Shaping a nanobody against a DnaJ C-terminal domain

A surface that mixes exposed carboxylates with nonpolar patches poses a chemical problem: a binder must shield the greasy parts from water without stranding the charges beside them. Our target, a chaperone DnaJ C-terminal domain-containing protein from Bacillales, presents such a site to a nanobody. All structures and binding outcomes here are computed predictions, with no experiment behind them.

Target sequence: MEPHEFFERDGLDIYCEVPLSFAQAALGDEIEVPTLYGDVKLKIPAGTQTGTRFRLRGKGVPNVRGYGQGDQHVIVRVVTPTKLTEKQKQLLREFDRLGGETMHDGPHGRFFEKVKKAFKGEA

Starting nanobody: DVQLQESGGGLVQAGGSLRLSCAASGSLDNIYYMGWWRQAPGKEREFVANISFTGRTKLADSVKGRFTISIDSAENTLALQMNRLKPEDTAVYYCFARYTRRYWGQGTQVTVSS

Folding the sequences together gives this model.
């Protein structure tokens, strides 16, 4: 059982924050999330944005004076890495080049890519 | 996978201070939280303190005001500053990291003499 110190409480509901890597958020993933009742699997859809809340029904605090039980809310945070290997830096630069060509894309940029491909082909 | 190595334990007089460190073999970027648990002889392991990836800290009531938990992201280390130590703080202190999976260190002994 995960310690209650990981969770924040609001009435019967509990809240926690969990990190997602860029790949998990962009591609989707199935992650294990702690609950008061053990770990559960949570499906992260592809394209999940930071701050998205996922509701785990019935995983909150039981009402000791009556009926009912609260829920757990999982808030995901997309984490920017603070340390990268040289290979990771290279992969991120390539990722930006393939996608971010649109941001730096004037006629020159997109044209240059087409010309390079047509005349050199590979490389 | 991730390996955790504690250091800084030892023998100290009551009222003294110690600083425990825990070095992680991997990046701390995707931790859910890191923390410290302790186990005294003949007792169950108990929570001491944790710090989440957002920097939120929680401490057990028995150590509030005396212990401070922090992360040094540059060194990939977790620290526990323990002040005004009491004999009841005597225990093996374990570093714990929760990523998607759970990782424990081997523990470091803290002994507080009266």
């Amino acid at each position: 059982m995960e310690p209650h110190e990981f969770f924040e409480r609001d009435g019967l509901d509990i809240y926690c924050e969990v990190p997602l890597s860029f790949a998990q958020a962009a591609l989707g993933d199935e992650i294990e999330v702690p609950t008061l009742y053990g770990d559960v699997k949570l499906k992260i859809p592809a394209g999940t944005q930071t701050g998205t809340r996922f509701r785990l029904r019935g995983k909150g605090v039981p009402n000791v004076r009556g009926y009912g039980q609260g829920d757990q809310h999982v808030i995901v945070r997309v984490v920017t890495p603070t340390k990268l290997t040289e290979k990771q830096k290279q992969l991120l630069r390539e990722f930006d080049r393939l996608g971010g060509e649109t941001m730096h894309d004037g006629p020159h940029g997109r044209f240059f890519e087409k010309v390079k491909k047509a005349f050199k082909g590979e490389a | 996978d991730v390996q955790l190595q504690e250091s800084g334990g030892g023998l100290v007089q009551a009222g003294g201070s110690l600083r425990l460190s825990c070095a992680a073999s991997g990046s701390l970027d995707n931790i859910y939280y890191m923390g410290w648990w302790r186990q005294a002889p003949g007792k169950e392991r108990e929570f001491v303190a944790n710090i989440s990836f957002t920097g939120r800290t929680k401490l057990a009531d028995s150590v509030k005001g005396r212990f401070t938990i922090s992360i040094d992201s540059a060194e990939n280390t977790l620290a526990l500053q323990m002040n005004r130590l009491k004999p009841e703080d005597t225990a093996v202190y374990y570093c714990f990291a929760r990523y998607t999976r759970r990782y424990w260190g081997q523990g470091t002994q803290v002994t507080v003499s009266s």

Numbering runs sequentially along each chain, without an antibody scheme. In CDR1, the first binding loop, Y32 rests on the target's nonpolar F6, V18, P19 and P34, while D29 hydrogen-bonds to target T82. In CDR2, R56 and K58 form salt bridges with target E8, and in CDR3, R98 and R102 pair with target E2 and D39. Framework residues S73, A74 and N76 hydrogen-bond to target K83. Each mutant is built on the current lead, initially this design, and compared with it.

With Y32E+N50R+F53L+R56M, the binder is expected to bind far less tightly. No reliable pose emerges, so we must reason from the old contacts. Glutamate puts a charge where Y32 covered nonpolar surface, leucine replaces a ring lying against target V18 and P19, and methionine cannot pair with target E8.

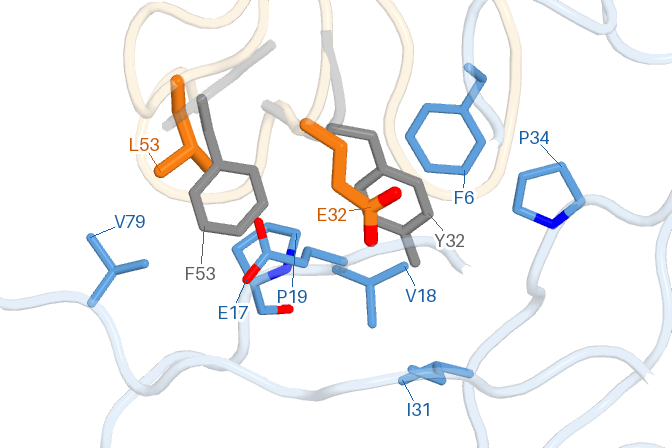
Y32E and F53L laid onto the earlier pose near target F6, V18 and P19, with old side chains gray, new ones orange and target residues blue. The close-ups each come from a single predicted structure, whose polar contacts are dashed; a bond that most other predictions lack is treated as absent in the text.

Next comes Y33V+R102H, and modelled binding drops sharply. The mutant cannot be placed with confidence. Valine lacks the hydroxyl that lets Y33 bond to target E2, and a mostly neutral histidine is probably a poor substitute for arginine beside target E2 and D39.

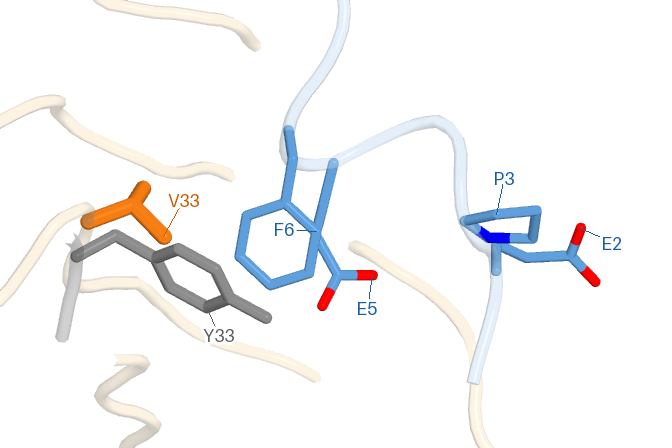
Y33V near target E2, P3, E5 and F6.

The N30Q+Y32W+N50P+R98I mutant is predicted to be a far worse binder than the current lead. Isoleucine cannot keep R98's salt bridges to target E2 and D39, and proline may distort the start of CDR2. With the pose uncertain, no single substitution can be blamed.

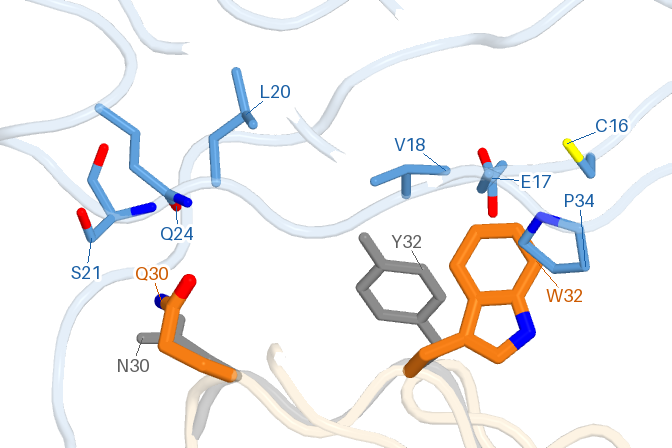
Y32W and N30Q near target V18, L20, S21 and P34.

Carrying I31L+Y32W+S52Y+F53H, the binder outperforms the current lead in predicted binding. W32 keeps tyrosine's nonpolar partners and adds target I31 and V33, while its hydrogen bond moves from the backbone of target E32 to that of P19. Y52 reaches target P3, E5 and F6, where serine made no lasting contact. H53 covers less than phenylalanine but bonds to the backbone of target E17, and L31 still only grazes target P19. Broader nonpolar coverage plausibly outweighs losses such as K58's salt bridge. All four substitutions are carried forward.

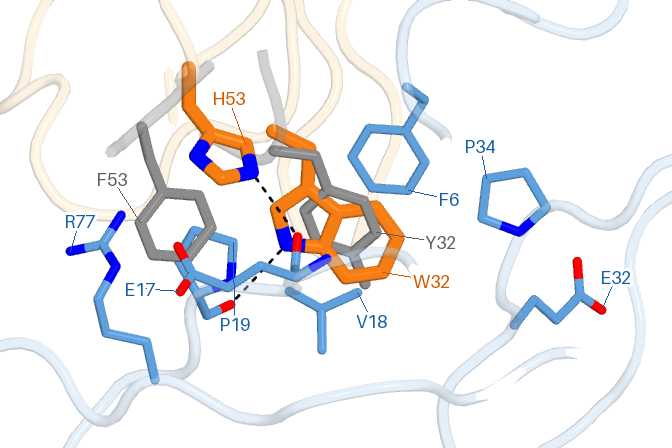
Y32W and F53H near target F6, E17, P19 and P34.

With S27V+Y33W+R56G+R98I, binding is expected to be much weaker. In the current lead, R56 bonds to the backbone of target E5 and F7 and pairs with E8, while R98 bonds to the backbone of target E32. Glycine and isoleucine have no side-chain donors, which may explain why no dependable pose appears.

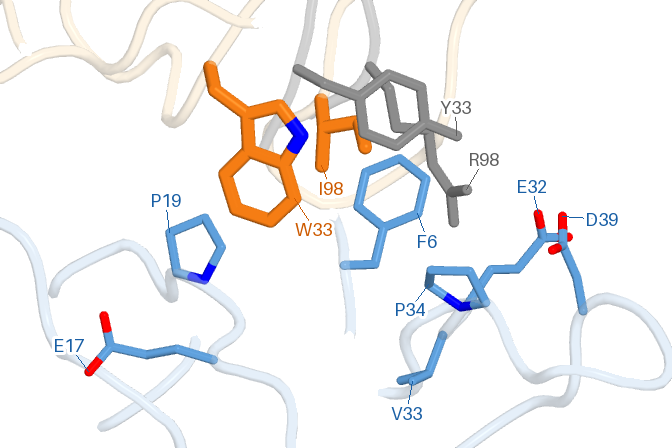
Y33W and R98I near target F6, E32, P34 and D39.

After D29L+H53Q, computed binding falls steeply, and the pose is unresolved. Binder D29 hydrogen-bonds to both the backbone and side chain of target T82. Leucine has a similar shape but no oxygens for that job, and glutamine may not reproduce H53's fit against target E17 and P19.

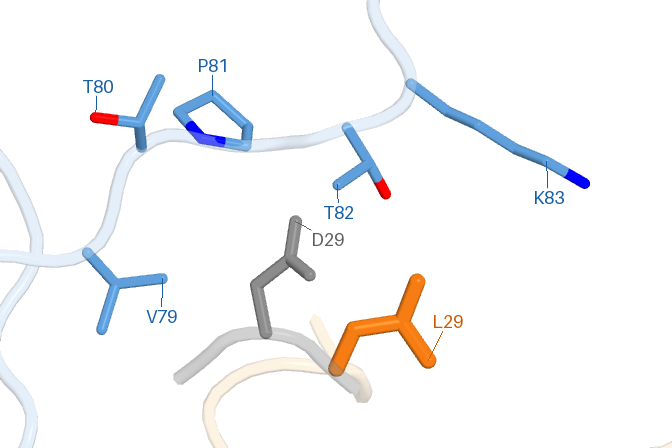
D29L beside the target loop from V79 to K83.

T100L+R102K makes a far worse binder than the current lead, by prediction. Lysine preserves the salt bridge to target D39, and leucine still touches target I31, but threonine's hydrogen bond to target Q24 disappears. That loss is the likeliest cost, though R56 also stops resting against target E5.

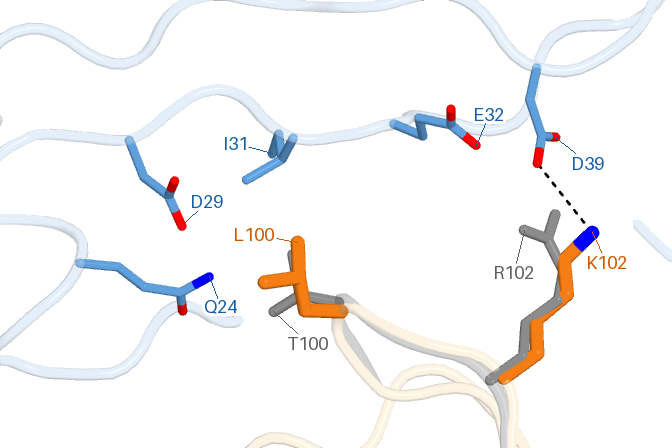
T100L and R102K near target Q24, I31 and D39.

The binder carrying W32L+Y33S+R56H+K58R is predicted to fall far short of the current lead. Its placement is uncertain, but leucine probably cannot span the patch that W32 covers between target F6 and P34, and histidine lacks arginine's reach and dependable charge near target E8.

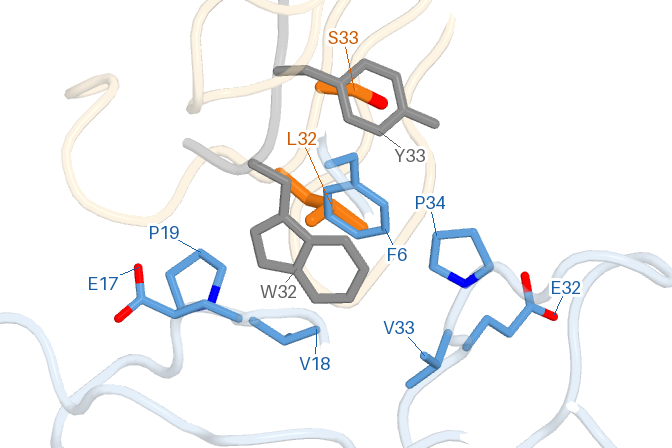
W32L and Y33S near target F6, V18, P19 and P34.

With S27K+D29I+L31V+R56K, the binder is expected to bind less tightly. None of the new CDR1 residues holds a steady contact, so the bonds to target T82 vanish, and the framework lets go of target K83. K56 keeps the salt bridge to target E8 but loses arginine's backbone bonds. A new bond from Y99 to target Q24 apparently cannot compensate.

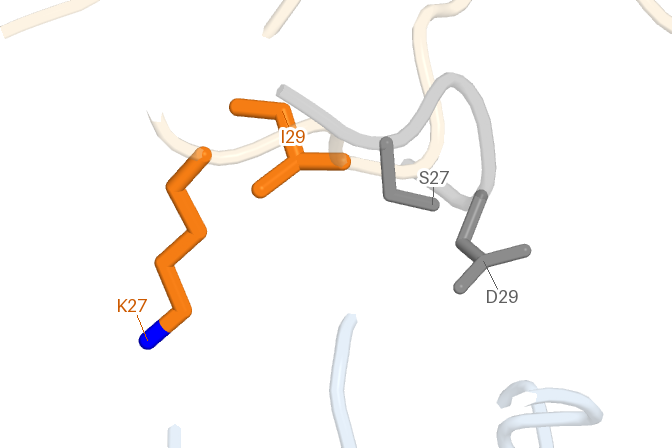
D29I and S27K, with the old binder laid onto the new pose and no target residue close enough to draw.

On introducing S27A+N30E+Y52M+R98K, modelled binding drops a long way. There is no trustworthy pose to inspect. N30, which lay against target S21, becomes an acid facing an already acidic protein, while Y52's packing and R98's bond to the backbone of target E32 may both suffer.

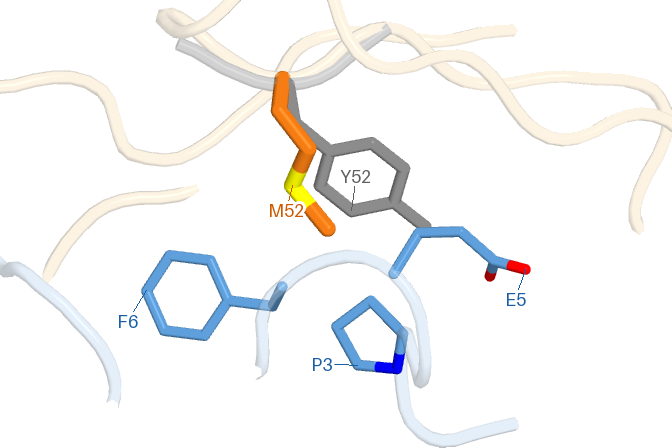
Y52M laid onto the earlier pose near target P3, E5 and F6.

The D29L+N30G+Y33G+T100K mutant is computed to be a much worse binder, with no settled pose. It removes the side chains that bond to target T82 and Q24. The glycines may also loosen CDR1, raising the cost of holding W32 in place.

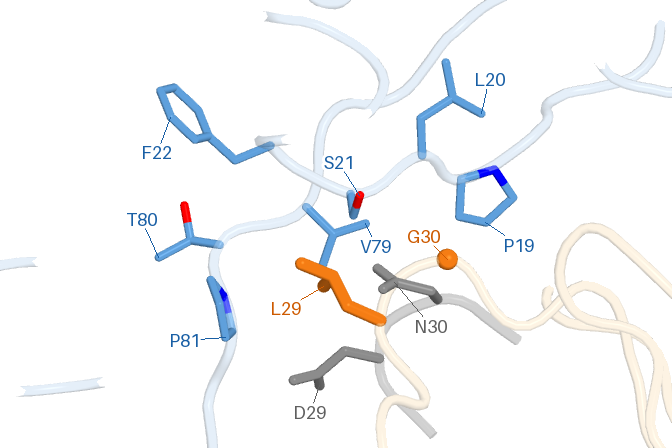
D29L and N30G laid onto the earlier pose near target S21, V79 and P81.

Bearing D29E+Y33F+Y52R+K58H, the binder greatly underperforms the current lead in the model. E29 keeps the bonds to target T82, F33 meets target F6, and R52 gains a salt bridge to target E8. However, H58 leaves target E5, and R56 loses its bonds to the backbone of target E5 and F7. The added arginine may disturb a neighbour that was already well placed.

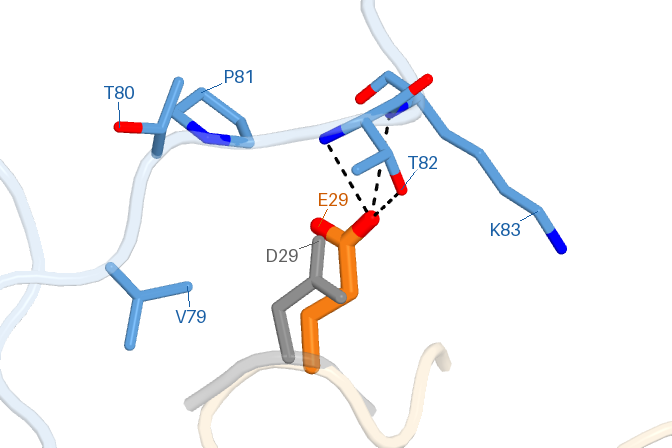
D29E near target P81, T82 and K83.

With S27V+R102E, weaker binding is expected. V27 gains contact with target K83, but E102 puts a negative charge beside target D39, where arginine made a salt bridge. Repulsion is the natural explanation, although contacts also shift elsewhere.

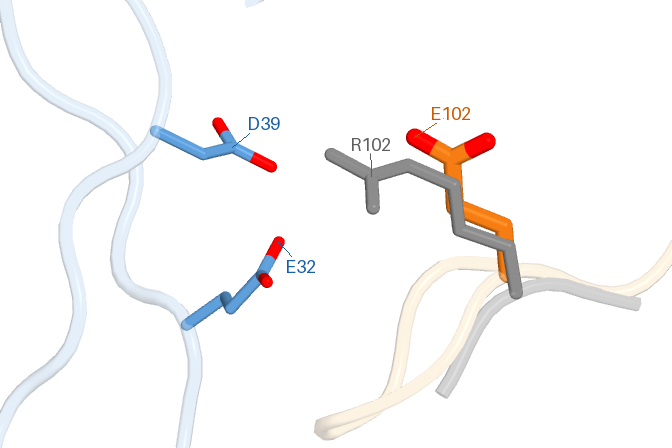
R102E near target E32 and D39.

The next mutant is S27I+D29E+L31I+N50T, and predicted binding declines. I27 reaches target P81, and E29 still bonds to target T82, but it loses aspartate's packing along that loop. R56 also gives up its bond to the backbone of target F7. Keeping a charge does not guarantee keeping the fit around it.

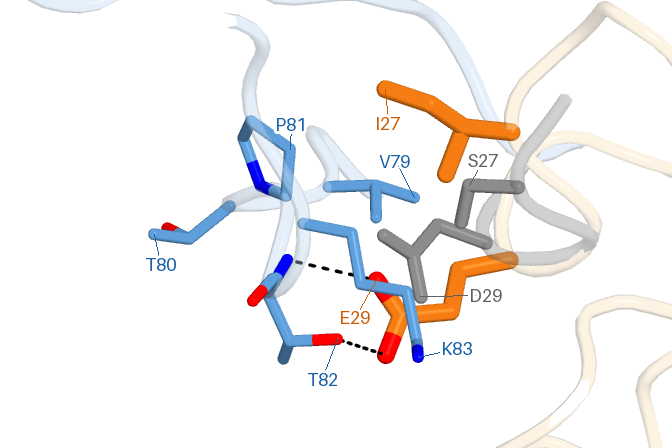
D29E and S27I near target V79, P81 and T82.

Y52R+R98F gives a far worse binder, according to the model, and its pose is unreliable. Arginine replaces a ring lying on target P3 and F6, while phenylalanine cannot donate R98's hydrogen bond to the backbone of target E32. Either could be responsible.

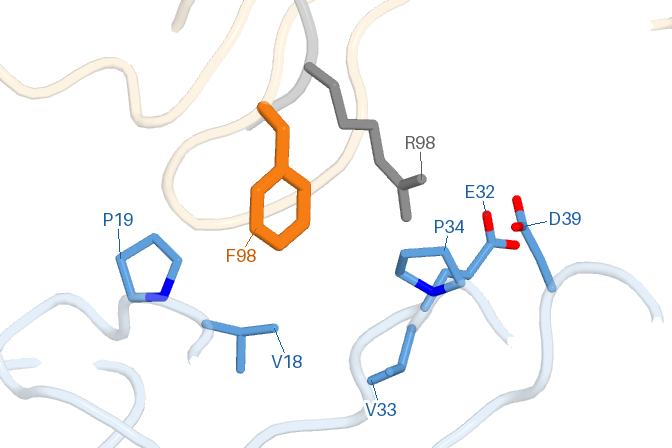
R98F near target E32, P34 and D39.

The binder carrying R56V+K58N trails the current lead by a wide predicted margin. N58 still rests on target E5, but V56 only brushes it, losing both the backbone bonds and the salt bridge to target E8. This points to position 56 as the main cost, despite a new bond from Y52 to the backbone of target F6.

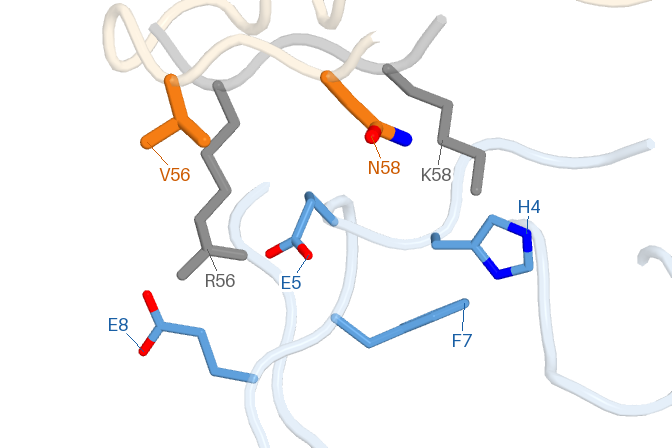
R56V and K58N near target E5, F7 and E8.

With N30K+R102P, the binder is expected to hold less tightly. K30 lies against target S21 as asparagine did, whereas P102 loses touch with the target. The missing salt bridge to target D39 probably matters, along with some loosening of R56's contacts.

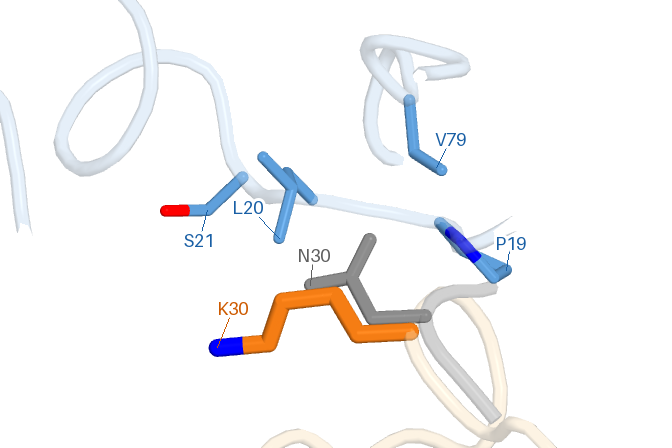
N30K near target P19, L20, S21 and V79.

After Y52T+R102K, modelled binding rises. Threonine gives up target P3 but stays against E5 and F6, and lysine retains the salt bridge to target D39. Binder N50 now hydrogen-bonds to target E5 and H53 reaches target F6, although S73 loses its bond to target K83. The smaller residue at 52 may let its neighbours settle closer. Both substitutions join the current lead, and lysine's presence here suggests that T100L was the trouble in the earlier pairing.

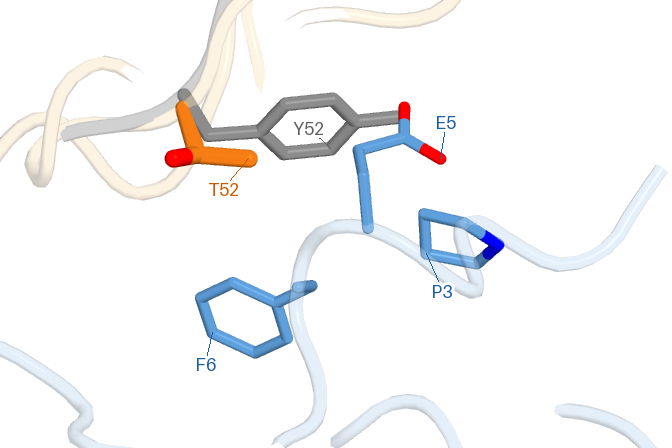
Y52T near target P3, E5 and F6.

The D29N+W32R+Y33R+T57R mutant is predicted to be a far worse binder than the current lead. No convincing pose is found. Arginines replace the rings covering target P3, F6, V18 and P34, and burying charge there is probably costly even on an acidic target.

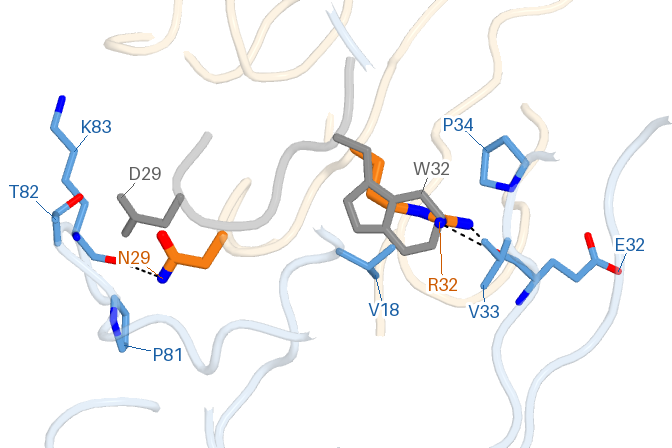
W32R and D29N near target V18, P34 and T82.

The best design overall is therefore the Y52T+R102K mutant, which differs from the start by I31L+Y32W+S52T+F53H+R102K. It is predicted to bind better than the starting nanobody, and its interface is modelled with confidence.

Final sequence: DVQLQESGGGLVQAGGSLRLSCAASGSLDNLWYMGWWRQAPGKEREFVANITHTGRTKLADSVKGRFTISIDSAENTLALQMNRLKPEDTAVYYCFARYTRKYWGQGTQVTVSS

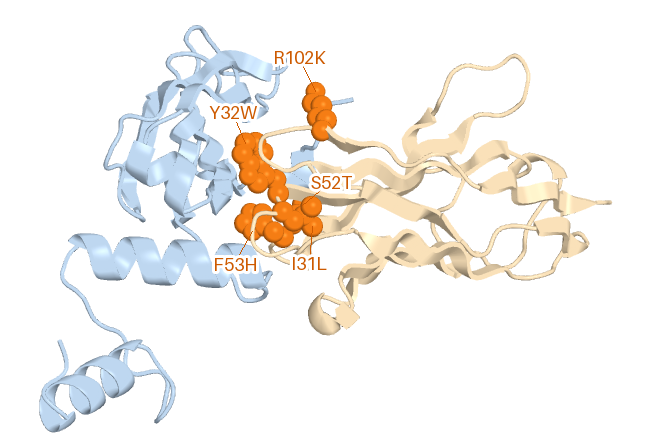
The final complex, with the target pale blue, the binder pale orange and side chains that differ from the start as orange spheres.

The predictions favor a binder with an aromatic centre and well-placed polar groups around it, though every mutant combines substitutions, so each position's role remains an inference. At the centre, they favor tryptophan at binder position 32 across target F6, V18, P19, I31, V33 and P34, with Y33 alongside. In CDR2, they favor a compact threonine at 52, with N50 bonding to target E5 and H53 to the backbone of target E17.

Around that centre, the favored binder keeps aspartate at 29 for target T82, threonine at 100 for target Q24, and arginine at 56 for target E8 and the nearby backbone. R98 and a positive residue at 102, either lysine or arginine, suit target D39. The predictions argue against charges on the nonpolar patch, an acid facing target D39, and nonpolar replacements for the hydrogen-bonding side chains at binder positions 29, 56, 98 and 100.